Designing a minibinder against Escherichia coli NudE

How does a small protein grip a surface where acidic side chains, arginines and greasy loop residues lie side by side? This site on the ADP compounds hydrolase NudE poses that problem, because a charged group pulled away from water usually needs a new partner.

Target sequence: MSKSLQKPTILNVETVARSRLFTVESVDLEFSNGVRRVYERMRPTNREAVMIVPIVDDHLILIREYAVGTESYELGFSKGLIDPGESVYEAANRELKEEVGFGANDLTFLKKLSMAPSYFSSKMNIVVAQDLYPESLEGDEPEPLPQVRWPLAHMMDLLEDPDFNEARNVSALFLVREWLKGQGRV

Starting 69-residue binder: MTNEEKVDRIFEILQILGGASMEQGQYIDPDDPDFTAETRKKLERLRRTATGEDRELAEEALALLDAFQ

All structures and binding effects here come from computation, not measurement. Each design is compared with the working design, the best so far. Residues belong to the binder unless marked as the target's.

How do M22V and Q24K look for binding? Result: unremarkable, with predicted binding unchanged. Lys24 forms salt bridges with target Glu65, Glu99 and Asp140, but Val22 keeps only target Phe22 among methionine's partners, and the pose shifts. Gain and loss in this loop may cancel, and the starting design stays.

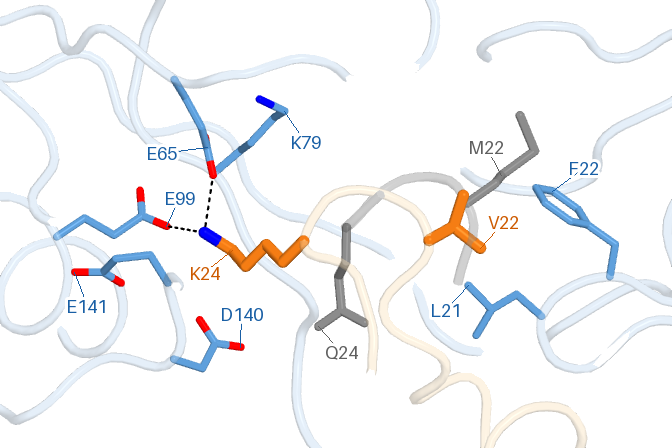
M22V and Q24K near target Phe22, Glu65 and Glu99, with the old binder laid onto the new pose, old side chains gray, new ones orange and target residues blue. In every panel, a dashed line is a polar contact in that particular model; the text follows the consensus of the predictions, so the two can differ.

Would Q15L and G19W hurt binding? Result: yes, they are predicted to hurt. Leucine cannot make the hydrogen bonds that Gln15, in helix 1, offers target Ser19, Arg20 and Thr23, while tryptophan may crowd the loop. No reliable pose emerges to check either idea.

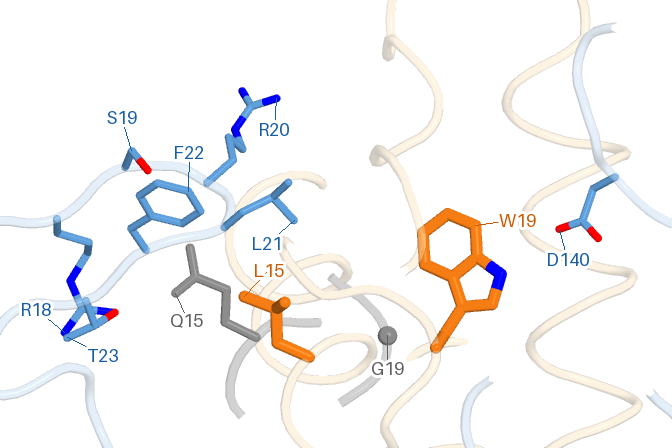
Q15L and G19W near target Ser19, Arg20 and Thr23.

Does the design with Q24K alone bind better or worse? Result: slightly better, as modelled. Gln24 rests against target Leu81, whereas lysine pairs with target Glu65 and Glu99 and hydrogen-bonds to the target's Lys79 backbone. Positive charge seems to suit this acidic patch, and Q24K enters the working design.

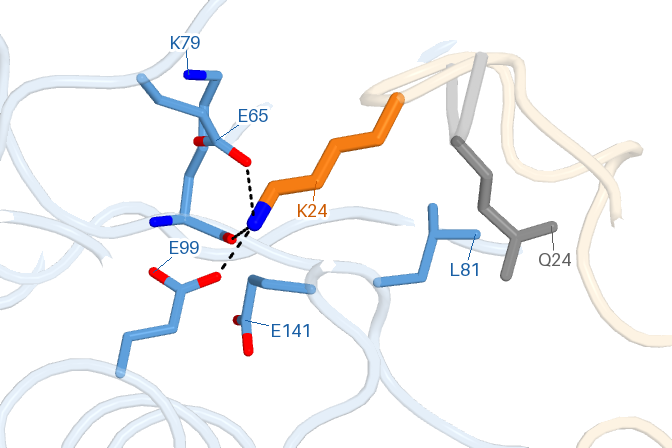
Q24K near target Glu65, Lys79, Leu81 and Glu99.

Is binding enhanced by V7Y and T49Q? Result: yes, predicted binding is enhanced. Tyr7 in helix 1, like valine, only grazes target Arg20. Loop residue 49 gives up a hydrogen bond to the target's Pro84 backbone but stays against target Gly85, and neighbouring Arg48 gains a salt bridge to target Glu86. That bridge may explain the gain, though neither mutation is isolated. Both are kept.

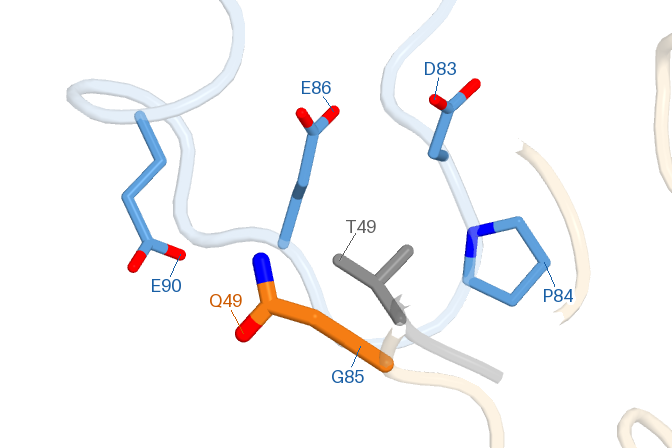
T49Q near target Pro84, Gly85 and Glu86.

What do Q26K and Q49S do to affinity? Result: they lower predicted affinity sharply. Loop residue 26 goes from marginal contact to salt bridges with target Asp140 and Glu141. Ser49 restores the hydrogen bond to target Pro84, but Arg48 loses target Glu86. Either mutation could be responsible, and neither is kept.

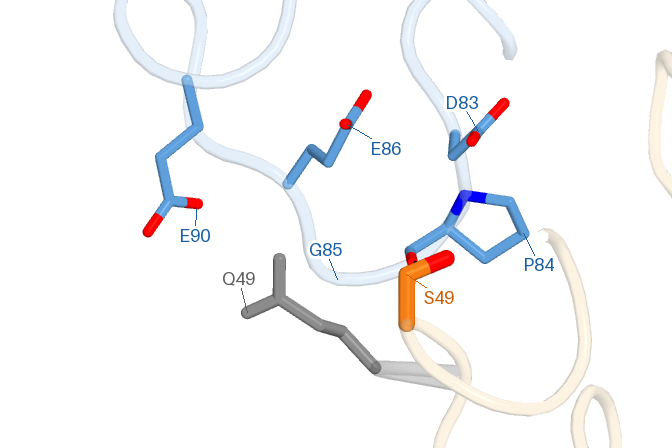
Q49S near target Pro84, Gly85 and Glu86.

Is the design with S21N and Q26K predicted to bind more strongly? Result: no, it appears far weaker. Asn21 lies against target Leu81 as serine does, and Lys26 again reaches both acids. Meanwhile Tyr27 loses target Leu21 and Lys41 loses target Glu138, so the altered loop may unsettle other contacts.

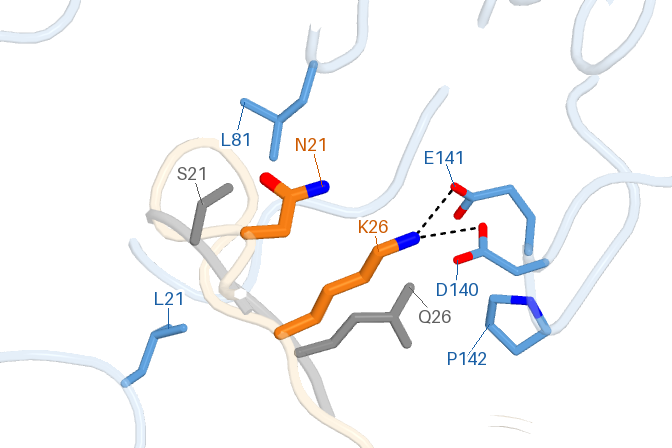
S21N and Q26K near target Leu81, Asp140 and Glu141.

How does L46E look for binding? Result: poor; predicted binding deteriorates. Leu46 in helix 2 covers target Asp83 and Pro84. Glutamate gains a salt bridge to target Arg47, but the contact with target Asp83 and the Arg48 bridge disappear. A negative charge probably sits badly beside the target's aspartate.

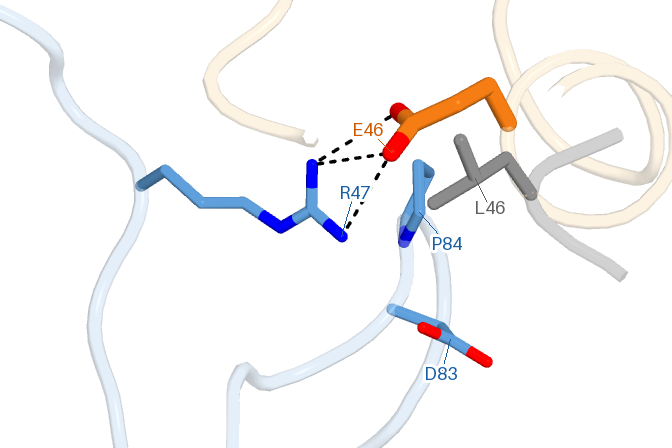
L46E near target Arg47, Asp83 and Pro84.

Would S21N with Q49S hurt binding? Result: yes, the pair is expected to hurt. Asn21 now scarcely reaches target Leu81, and Gln15 loses target Leu21 and Thr23. Ser49 again bonds to target Pro84 while the Arg48 bridge breaks, which looks like a poor exchange.

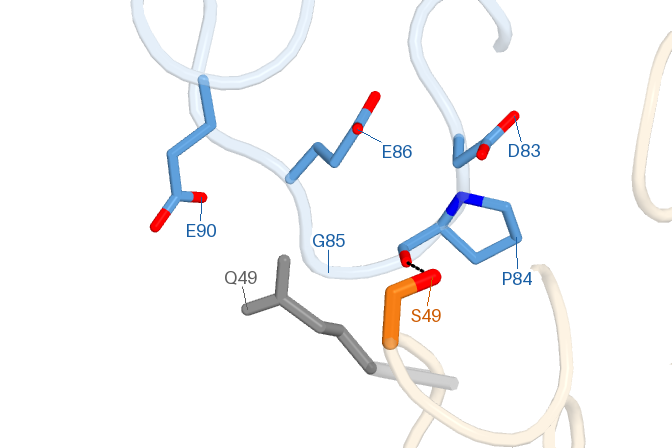
Q49S beside target Asp83 through Glu86.

With E23Q and Q49G, does the binder hold the target better or worse than the working design? Result: worse; computed binding drops. In the loop, Glu23 forms a salt bridge with target Arg168, which neutral glutamine reduces to a hydrogen bond. Gly49 has no side chain to lay against target Gly85, and the Arg48 bridge goes too. Both lost charge pairs may matter.

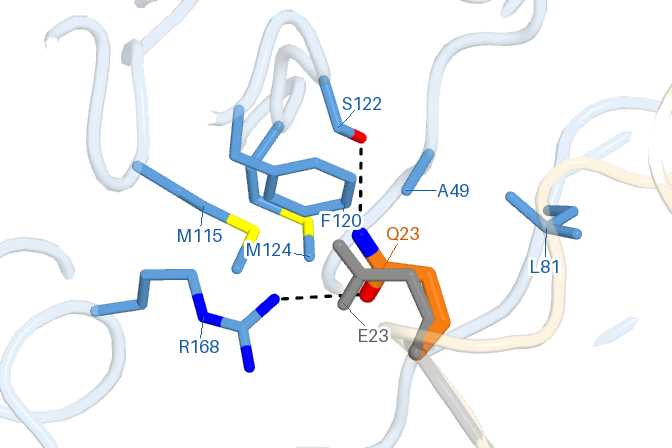
E23Q near target Leu81, Ser122 and Arg168.

Is binding enhanced by A20R and E23W? Result: no, it is predicted to diminish. Replacing a barely engaged loop alanine, arginine reaches a cluster of target acids, including Glu98 and Asp140, but also approaches positive target Arg94. Trp23 contacts target Leu81, Met115 and Met124, yet forfeits the bonds to target Ser122 and Arg168. The added contacts apparently do not repay these costs.

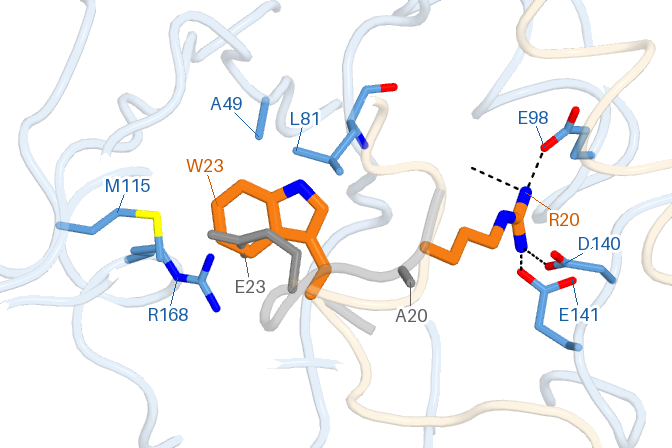
A20R and E23W near target Glu98, Met115, Asp140 and Arg168.

What do Q49S and D54N do to affinity? Result: they lower modelled affinity. Serine's hydrogen bond once more comes with loss of the Arg48 bridge. In helix 3, Asp54 leans on target Pro84, whereas asparagine finds no lasting partner, which may add to the loss.

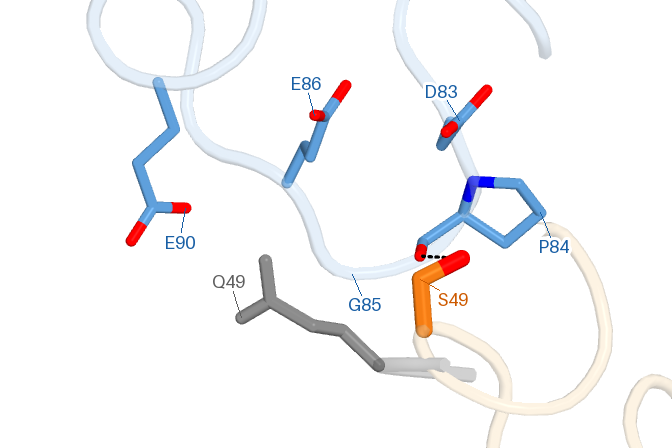
Q49S with target Pro84, Glu86 and Glu90.

Is Y27Q predicted to strengthen binding? Result: no, binding appears far weaker. Tyr27 in the loop lies against target Arg20 and Leu21, and with glutamine no dependable pose is found. The broad aromatic ring likely anchors this part of the interface.

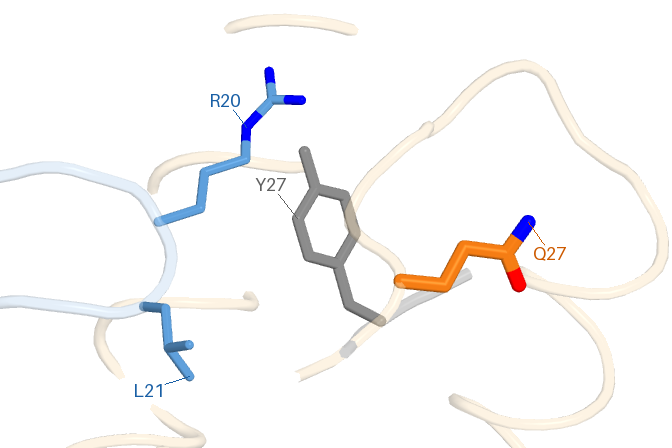
Y27Q near target Arg20 and Leu21.

How do Y7L and Q49M look for binding? Result: poor; computed binding deteriorates. Leu7, like tyrosine, only brushes target Arg20. Met49 touches target Gly85 and Glu86, but the Arg48 bridge is lost again, suggesting that glutamine's length without its polar tip is insufficient.

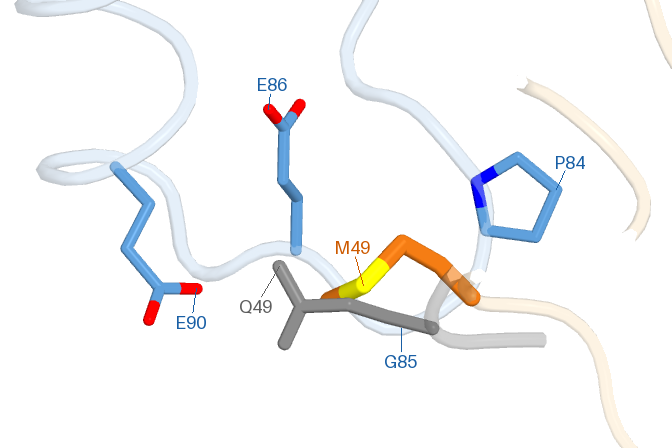
Q49M near target Gly85 and Glu86.

Would A20V with Q26K hurt binding? Result: no, the pair is predicted to help. The larger Val20 settles against target Leu21, and Lys26 pairs with target Glu141 alone. Tyr7 and Phe11 gain packing on target Arg20 and Leu21, respectively. Since Q26K also appears in two designs predicted to be much weaker, its companions seem to matter, though valine is never tested alone. Both join the working design.

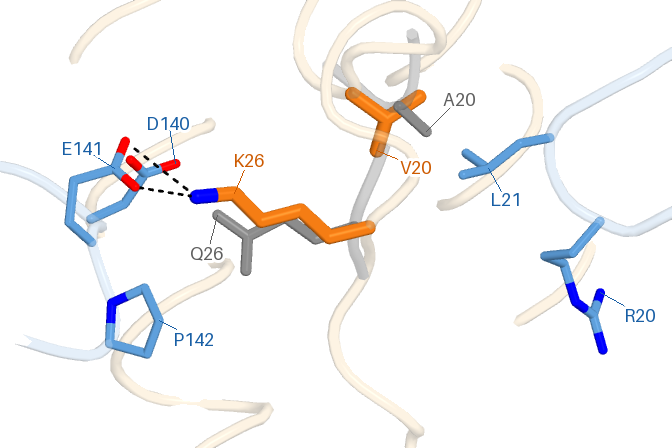
A20V and Q26K near target Leu21, Asp140 and Glu141.

Does the design carrying L46Y and D54L bind the target better or worse? Result: worse; predicted binding drops. Tyr46 adds contact with target Pro84, but Leu54 cannot keep the salt bridge that Asp54 now makes with target Arg47. Tyr7 and Phe11 also lose their new packing, and these losses plausibly outweigh the gain.

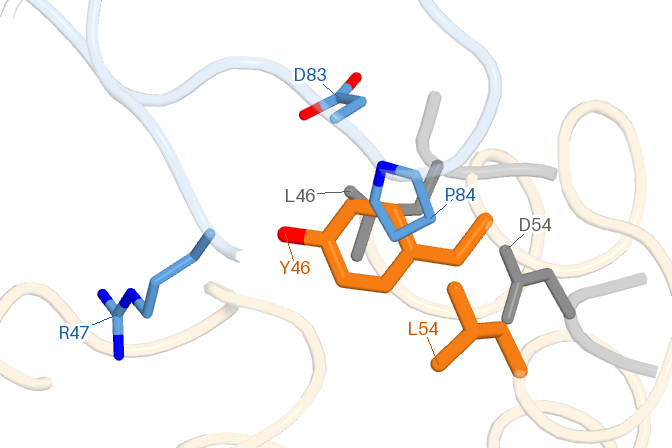
L46Y and D54L near target Arg47, Asp83 and Pro84.

The best design overall carries V7Y, A20V, Q24K, Q26K and T49Q. It is predicted to bind far better than the start, with moderate confidence in its modelled interface.

Final sequence: MTNEEKYDRIFEILQILGGVSMEKGKYIDPDDPDFTAETRKKLERLRRQATGEDRELAEEALALLDAFQ

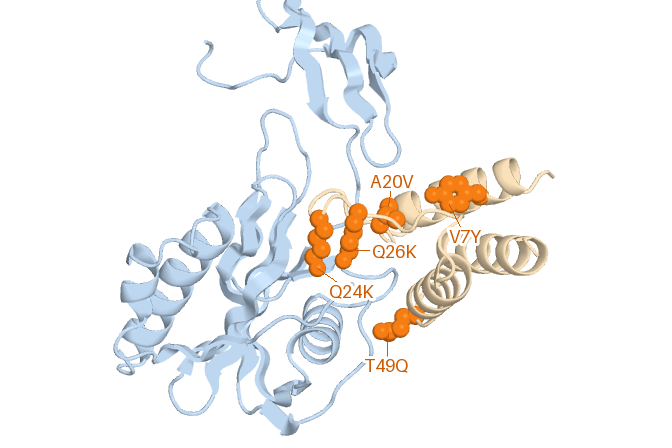
The final complex, with the target pale blue, the binder pale orange and side chains that differ from the start as orange spheres.

What, then, does NudE want from a binder? The predictions favor aromatic and nonpolar side chains around target Arg20 and Leu21, most clearly Tyr27, alongside Tyr7, Phe11 and Val20, with Gln15 supplying a hydrogen bond. They favor matched charges: Lys24 against target Glu65 and Glu99, and probably Glu23 against target Arg168 and Asp54 against target Arg47. Along target Asp83 through Glu86, they favor nonpolar Leu46 and polar Gln49, with Arg48 holding its salt bridge.

They discourage trading the ring at 27 for glutamine or placing an acid at 46, and every design that replaces Gln49 fares worse. Above all, they caution against adding a contact at the expense of those already in place.